The target was a translation elongation factor EFTu-like domain-containing protein.

Target sequence: MAEEKPIGEVTHYYNKIGVAVIKMTSGTLKVGQNIHIQGHSSDFVQEVSSMQIQHDSIKEAKKGDEFGLKVDQPVREDDKVYLVE

Starting nanobody, numbered sequentially along its chain: QVQLQESGGGLVQAGGSLRLSCTTSGFTYSPYVKSWFRQAPGEEREFVGAIVVFFDFTDYADSVKGRFTISRDNAKNTFYLQMNSLKTEDTAVYYCAATTGGEYELIESYKYWGQGTQVTVSS

A model of the two together, with the target as the first chain:
């Protein structure tokens, strides 16, 4: 089956610390869920171990939120984020 | 409108300590990276250190690593540069800056800057 609609996209990546900034475009994402990050040079699945909005840890991100996520592999702007259920 | 304002500069003896503050205002969304740069007379402005708001990551220029520490107080819209074990070569005008993109070590990454505060380290 084709991949489902993305729940978010990468808007920035801080490579020295392995942190992607992700903007939620639909749905919700919770700590402990698995995501598939896919783009031109990225294609991997990882668990969401922690998310932060600004200076605060959060357990759930909703449409419109922009948050930092530690990623297992490098990502680039416009990479898409999909929920893996 | 966006404003950054440094404070806390002054004259200090070598081996001493000083804490600089940068108060920010006017941001619609808080910038993800907050940084300190410095400029000695006749030199280009150089990177001192940065804090990324995600996971409290900090990075420093080699020349100040272990001596300088960046911290933040989000309730006051302020971030700090704690300078310990100061040396005469730390004498410079110190600037705070903020950005959401680019490489945080590069001057070109920053749109918003403070006006600077003088730090003078005497022997």
């Amino acid at each position: 089956m084709a991949e489902e609609k993305p729940i978010g996209e990468v808007t920035h990546y801080y490579n020295k610390i392995g942190v992607a900034v992700i903007k939620m475009t639909s749905g919700t994402l919770k700590v402990g869920q698995n995501i598939h990050i896919q783009g031109h040079s990225s294609d991997f699945v990882q668990e969401v171990s922690s998310m932060q909005i600004q200076h605060d840890s959060i357990k759930e991100a909703k449409k419109g939120d922009e948050f930092g996520l530690k990623v297992d592999q490098p990502v680039r702007e416009d990479d898409k984020v999909y929920l893996v259920e | 409108q966006v404003q950054l304002q440094e404070s806390g500069g002054g004259l200090v003896q070598a081996g001493g300590s000083l804490r600089l503050s940068c108060t920010t205002s006017g941001f619609t969304y808080s910038p993800y990276v907050k940084s300190w740069f410095r400029q000695a007379p006749g030199e280009e402005r150089e990177f001192v250190g940065a804090i990324v708001v995600f996971f409290d990551f900090t990075d420093y220029a080699d020349s100040v690593k272990g001596r300088f520490t960046i911290s933040r107080d989000n309730a006051k819209n302020t971030f700090y540069l704690q300078m310990n074990s100061l040396k005469t070569e730390d004498t410079a005008v110190y600037y705070c800056a903020a950005t959401t993109g680019g490489e945080y070590e590069l001057i070109e990454s920053y749109k918003y800057w403070g006006q600077g505060t003088q730090v003078t380290v005497s022997s």

All structures and binding outcomes here were computed, and none were measured.

The first candidate carried F55L, replacing a CDR2 phenylalanine that lay against the target's Val19, Gln52, Gly68, Leu69 and Lys70 and made a backbone hydrogen bond with Gln52. The prediction was a worse binder. It could not be placed on the target with confidence, perhaps because the smaller leucine could not cover the same surface in this arrangement. The starting design remained the baseline.

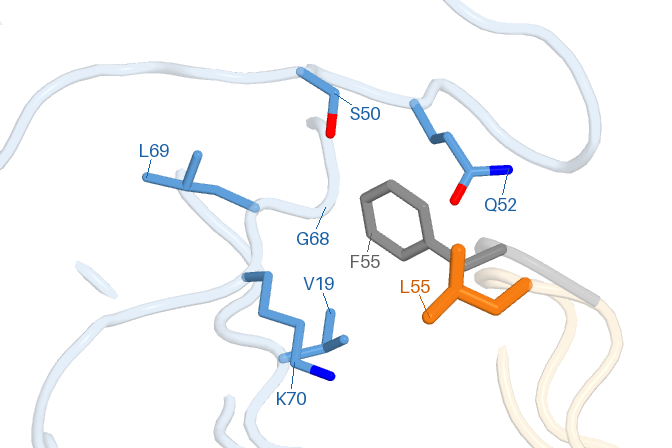
F55L is shown with the old side chain gray, the new one orange, and target residues including Val19, Gln52 and Lys70 blue. Here and below, any dashes link polar atoms that lie close in one sampled model; a bond that most other predictions lack is treated as absent in the text.

Y32K replaced a CDR1 tyrosine that rested on the target's Val21 and Glu66 and hydrogen-bonded to the latter. In short, binding was likely worse. No reliable pose emerged. Lysine can pair with glutamate, but in this setting that possibility apparently did not make up for the lost ring and hydroxyl.

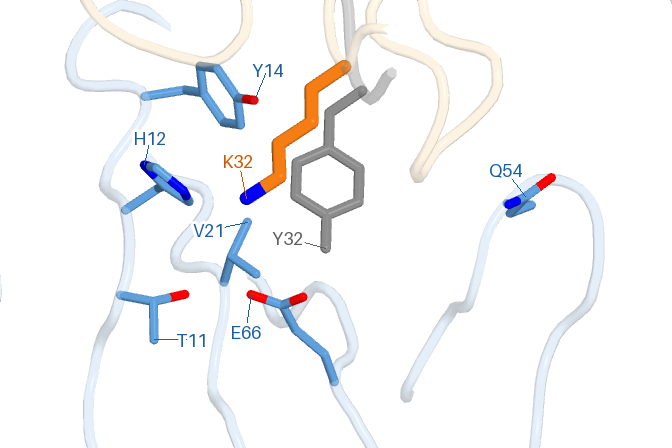
Y32K is shown near target residues including His12, Val21 and Glu66.

Y32K/F54A/F57V joined that replacement to two in CDR2, where Phe54 had touched the target's Tyr14, Val19, Val21, Gln52, Phe67 and Gly68, and Phe57 had touched its Ile17. The interface was predicted to be far worse than the baseline's. The binder's position was uncertain. Removing three aromatic rings probably sacrificed much hydrophobic contact, although their separate costs could not be told apart.

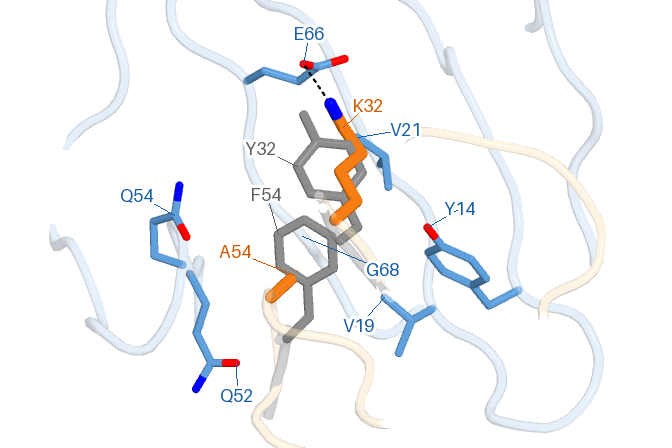
F54A and Y32K are shown with target residues including Tyr14, Val19, Val21 and Glu66.

S30I/Y104R altered two peripheral residues: Ser30 in CDR1 grazed the target's Gln54, and Tyr104 in CDR3 grazed its Lys16. So edited, the binder was expected to bind much less strongly. No convincing complex formed, and such faint original contacts did little to explain the loss. Repulsion between the new arginine and the target's Lys16 was one possibility.

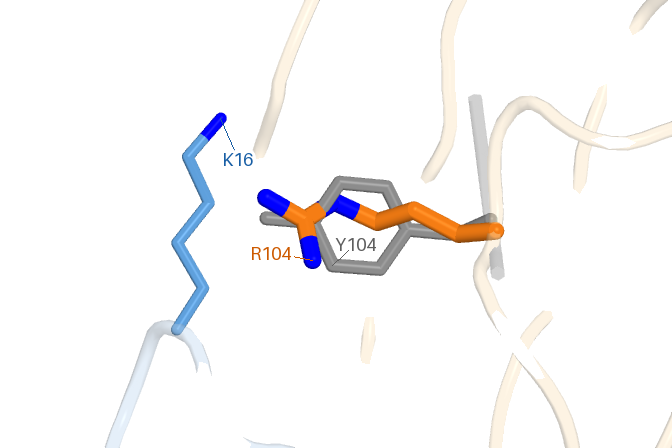
Y104R is shown beside the target's Lys16.

Y32N/V53Q/G101Y changed the tyrosine lying on the target's Val21 and Glu66, a CDR2 valine against its Gln54, and a CDR3 glycine that brushed its His12 and Tyr14. The predictions summed this up as a setback. The candidate had no dependable pose. Loss of the tyrosine's packing may have contributed, as may crowding by the two enlarged residues.

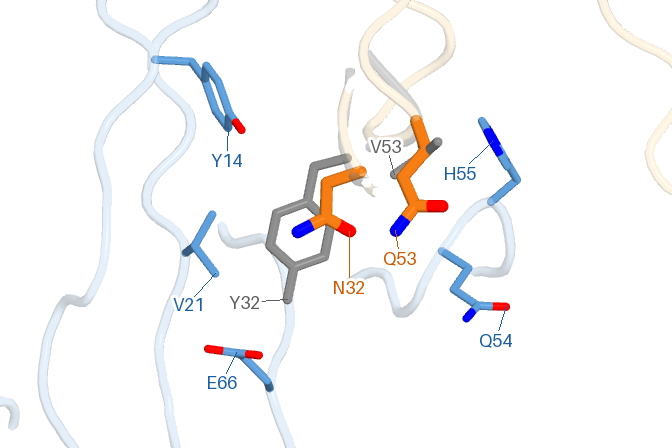
V53Q and Y32N are shown with target residues including Val21, Gln54 and Glu66.

V52I/G101S enlarged a CDR2 valine that sat against the target's Tyr14 and Ile17, and gave a small side chain to the glycine near its His12 and Tyr14. This form was predicted to perform better than the baseline, and took its place. Ile52 kept both partners, while Ser101 only skimmed Tyr14. The binder's Phe57 gained contact with the target's Lys16, but Phe54 lost its packing against target Gln52, as did framework Arg72 and Asn74 against target His55. Isoleucine may have filled the hydrophobic patch more fully, or serine may have steadied CDR3; this comparison did not separate them.

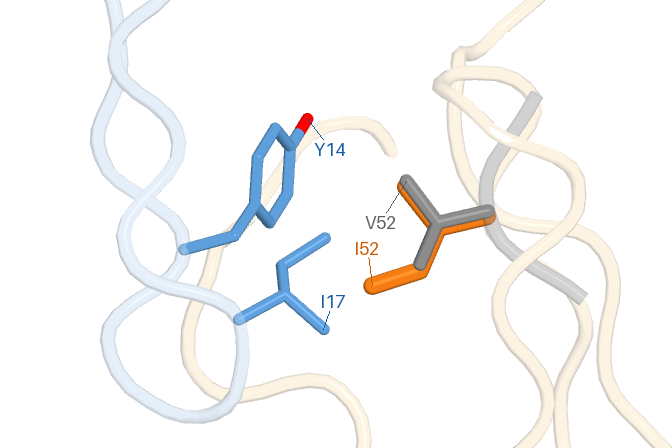
V52I is shown with the target's Tyr14 and Ile17.

Y32L/S101V replaced the tyrosine, which now touched the target's Tyr14, Val21 and Glu66, and the new serine beside target Tyr14. The result was a worse predicted binder. Leu32 lost those partners and the hydrogen bond to Glu66, only just reaching the target's Gln54. In CDR3, Val101 and Glu103 met target His12 in place of Thr100, and the backbone hydrogen bond to target Tyr14 passed from Thr100 to Gly102. The binder's Phe54 also regained target Gln52. These gains apparently did not repay the losses.

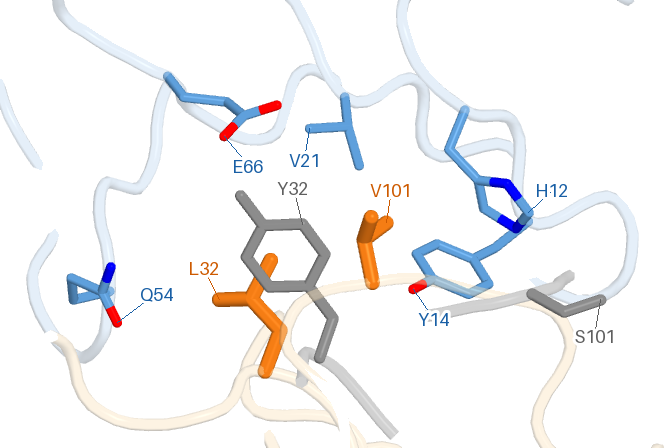
Y32L and S101V are shown with target residues including His12, Tyr14, Gln54 and Glu66.

T100S removed a methyl group from a CDR3 threonine that leaned on the target's His12 and made a backbone hydrogen bond with its Tyr14. Put briefly, binding was likely better, and the replacement was kept. Ser100 preserved both interactions and added a backbone hydrogen bond with His12. The unbranched side chain may have let the loop settle more comfortably along this target strand.

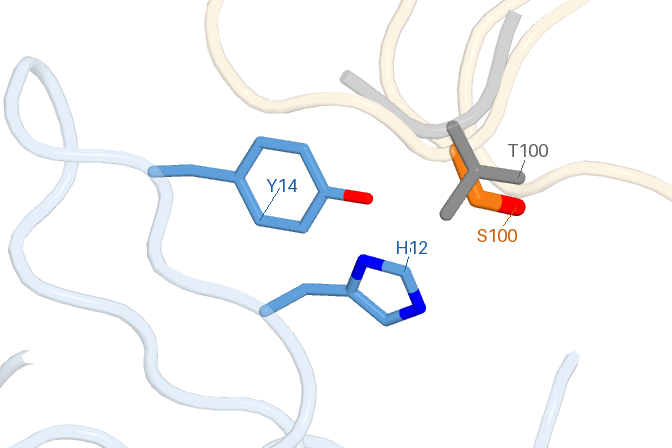
T100S is shown with the target's His12 and Tyr14.

Y32K/F55L/E103Y changed all three CDRs. In the baseline, Tyr32 touched the target's His12, Tyr14, Val21 and Gln54 and hydrogen-bonded to its Glu66, Phe55 touched its Val19 and Lys70, and Glu103 had no consistent partner. The modelled interface was better than the baseline's, and all three replacements were carried forward.

The binder shifted on the target. Lys32 now lay against target His12, Leu55 against target Tyr14 and Val19, and Tyr103 against target Asn15, with which it also formed a hydrogen bond. The binder's Val53 and Phe54 gained backbone hydrogen bonds to target Gln54, and Phe54 traded contacts with target Tyr14, Val19 and Gly68 for one with Glu66. Y32K and F55L had each fared worse alone in the starting design, so their effects seemed to depend on context. Tyr103 may have supported a pose that accommodated them, but it was never tried separately.

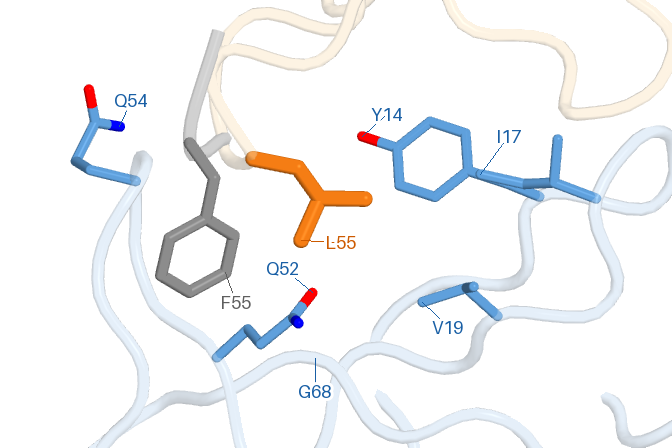
F55L is shown with the old binder laid onto the new pose, near target residues including Tyr14, Val19 and Gln54.

S101G restored glycine in place of a CDR3 serine that now made only glancing contact with the target's His12. With this reversal, the binder was predicted to bind far less strongly. Gly101 grazed the same histidine, so the contacts did not explain the result. Serine possibly helped by limiting the loop's flexibility, which suggested that it had also contributed to the earlier gain from V52I/G101S.

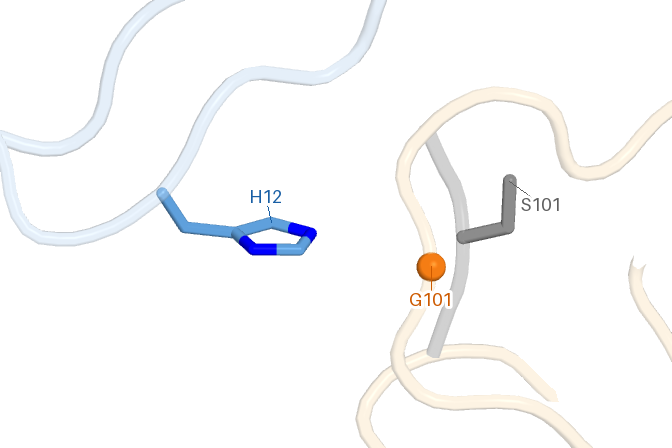
S101G is shown beside the target's His12.

F57P replaced the CDR2 ring that covered the target's Ile17. It amounted to a large predicted setback. No trustworthy pose was found. Proline restricts the backbone and lacks an amide hydrogen, so it may have distorted CDR2 as well as removing a hydrophobic contact.

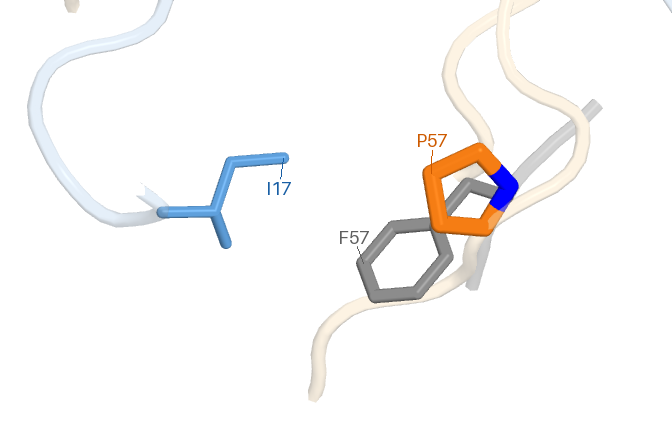
F57P is shown beside the target's Ile17.

D59E lengthened the CDR2 aspartate that formed a salt bridge with the target's Lys16. Against the target, this form was computed to perform worse than the baseline. Glu59 retained the bridge and added packing against the lysine, so no lost contact accounted for the decline. The longer, more flexible side chain may have been costlier to hold in place.

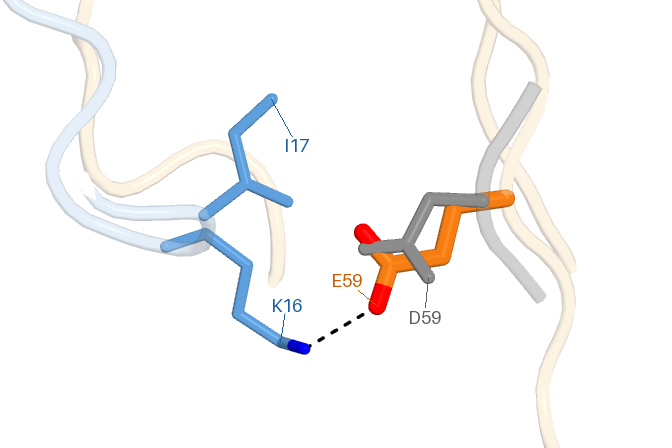
D59E is shown with the target's Lys16 and Ile17.

L55Q/F57I altered the CDR2 leucine resting on the target's Tyr14 and Val19 and the phenylalanine on its Ile17. The prediction was a far worse binder. Its placement remained unresolved. Glutamine would have brought a polar amide to a largely hydrophobic patch, and isoleucine has a different shape from a flat ring; either or both could have been responsible.

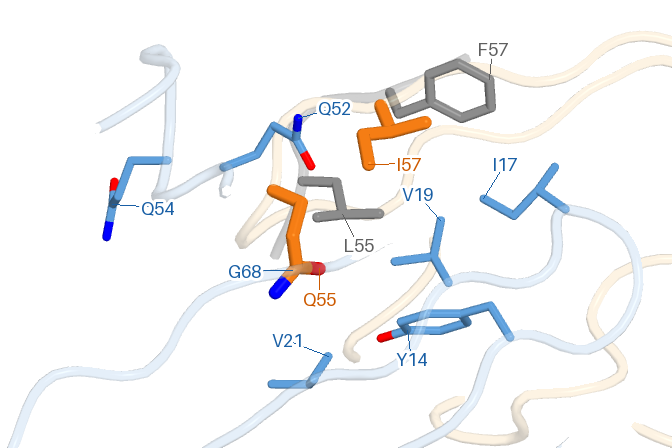
L55Q and F57I are shown with target residues including Tyr14, Ile17 and Val19.

F54I/G102F changed two residues whose main chains hydrogen-bonded directly to the target's main chain. Phe54 in CDR2 paired with target Gln54 while touching Val21, Glu66 and Phe67, and Gly102 in CDR3 paired with target Asn15 and Lys16. In brief, binding was likely much worse. The candidate found no well-defined position. A branched residue at 54 may have fitted poorly, and a bulky ring at 102 may have held the backbones apart.

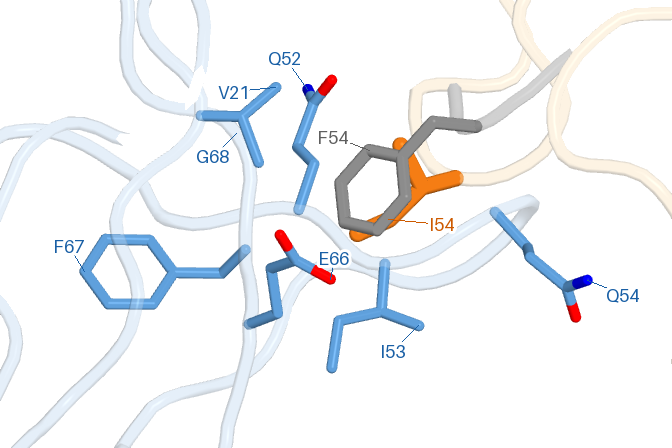
F54I is shown with target residues including Val21, Gln54, Glu66 and Phe67.

V53T exchanged a methyl group for a hydroxyl on the CDR2 valine that made a backbone hydrogen bond with the target's Gln54. The interface was predicted to be worse than the baseline's. Thr53 kept that bond, and the binder's framework Arg72 gained a hydrogen bond to the same glutamine. The contacts therefore left the decline unexplained, though the cost of stripping water from the hydroxyl may have played a part.

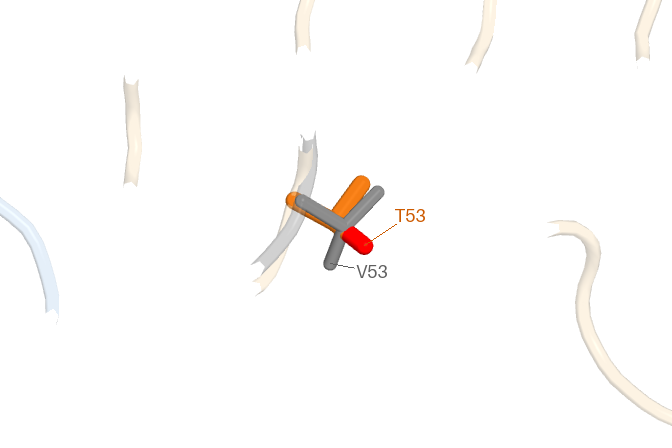
V53T is shown with no target residue close enough to be drawn.

D56L/G102S replaced a CDR2 aspartate that touched the target's Gln54 and hydrogen-bonded to its His55, along with the glycine paired with target Asn15 and Lys16. Changed in this way, the binder was expected to bind much more weakly. No pose could be assigned with confidence. Leucine's side chain cannot form hydrogen bonds, and even serine may have been unsuited to the backbone shape at 102. Both candidates that replaced Gly102 fared badly, but each carried a second replacement.

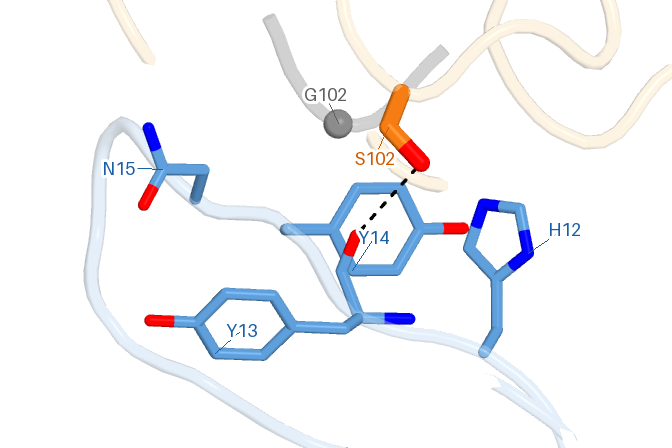
G102S is shown with the target's His12, Tyr13, Tyr14 and Asn15.

D59Y put a neutral aromatic residue in place of the aspartate bridged to the target's Lys16. The computed result was a major setback. The complex could not be modelled reliably, plausibly because the charge pair was lost and the ring was hard to accommodate. Together with D59E, this suggested that both charge and length mattered here.

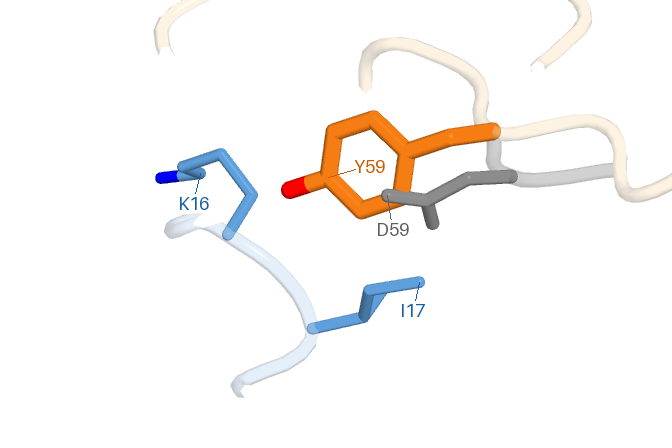
D59Y is shown with the target's Lys16 and Ile17.

The best design overall was Y32K/V52I/F55L/T100S/G101S/E103Y. It was predicted to bind far better than the starting nanobody, with moderate confidence in its modelled interface.

Final sequence: QVQLQESGGGLVQAGGSLRLSCTTSGFTYSPKVKSWFRQAPGEEREFVGAIIVFLDFTDYADSVKGRFTISRDNAKNTFYLQMNSLKTEDTAVYYCAATSSGYYELIESYKYWGQGTQVTVSS

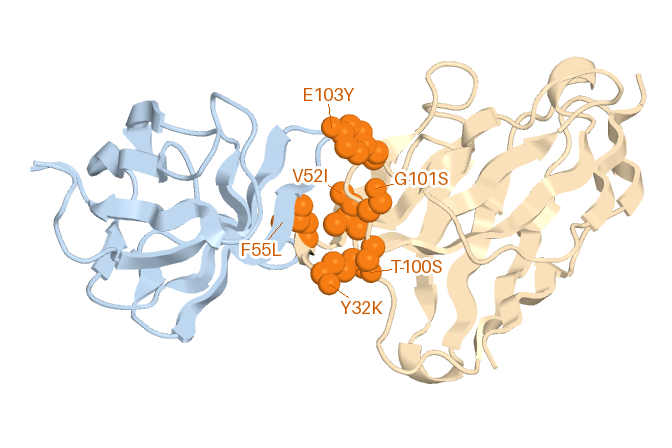
The whole final complex is shown with the target pale blue, the binder pale orange, and side chains that differ from the start as orange spheres.

The predictions favored a binder that laid hydrophobic CDR2 side chains across the target's strands and the adjoining loop. Ile52, Leu55 and Phe57, helped by Val33 of CDR1, covered the target's Tyr14, Ile17 and Val19, while the aromatic Phe54 met its Val21, Glu66 and Phe67. Polar contacts bordered this patch: the binder's Val53 and Phe54 made backbone hydrogen bonds with target Gln54, Asp56 bonded to target His55, and the short, acidic Asp59 paired with target Lys16.

In CDR3, the predictions favored small residues along the target's His12 to Lys16 segment, with serine at 100 and 101 and probably glycine at 102. Beyond these, Tyr103 met target Asn15, and Tyr104 and Glu105 lay against target Lys16. The binder's Lys32 and Leu55 were favored only as part of a set with Tyr103, in the shifted pose. The clearest things to avoid were glycine at 101, proline at 57, threonine at 53, and a longer acid or a neutral ring at 59. Combined replacements also argued, less directly, against removing the ring at 54, making 55 polar, losing the aspartate at 56, adding a side chain at 102, or placing a positive charge at 104 beside the target's Lys16.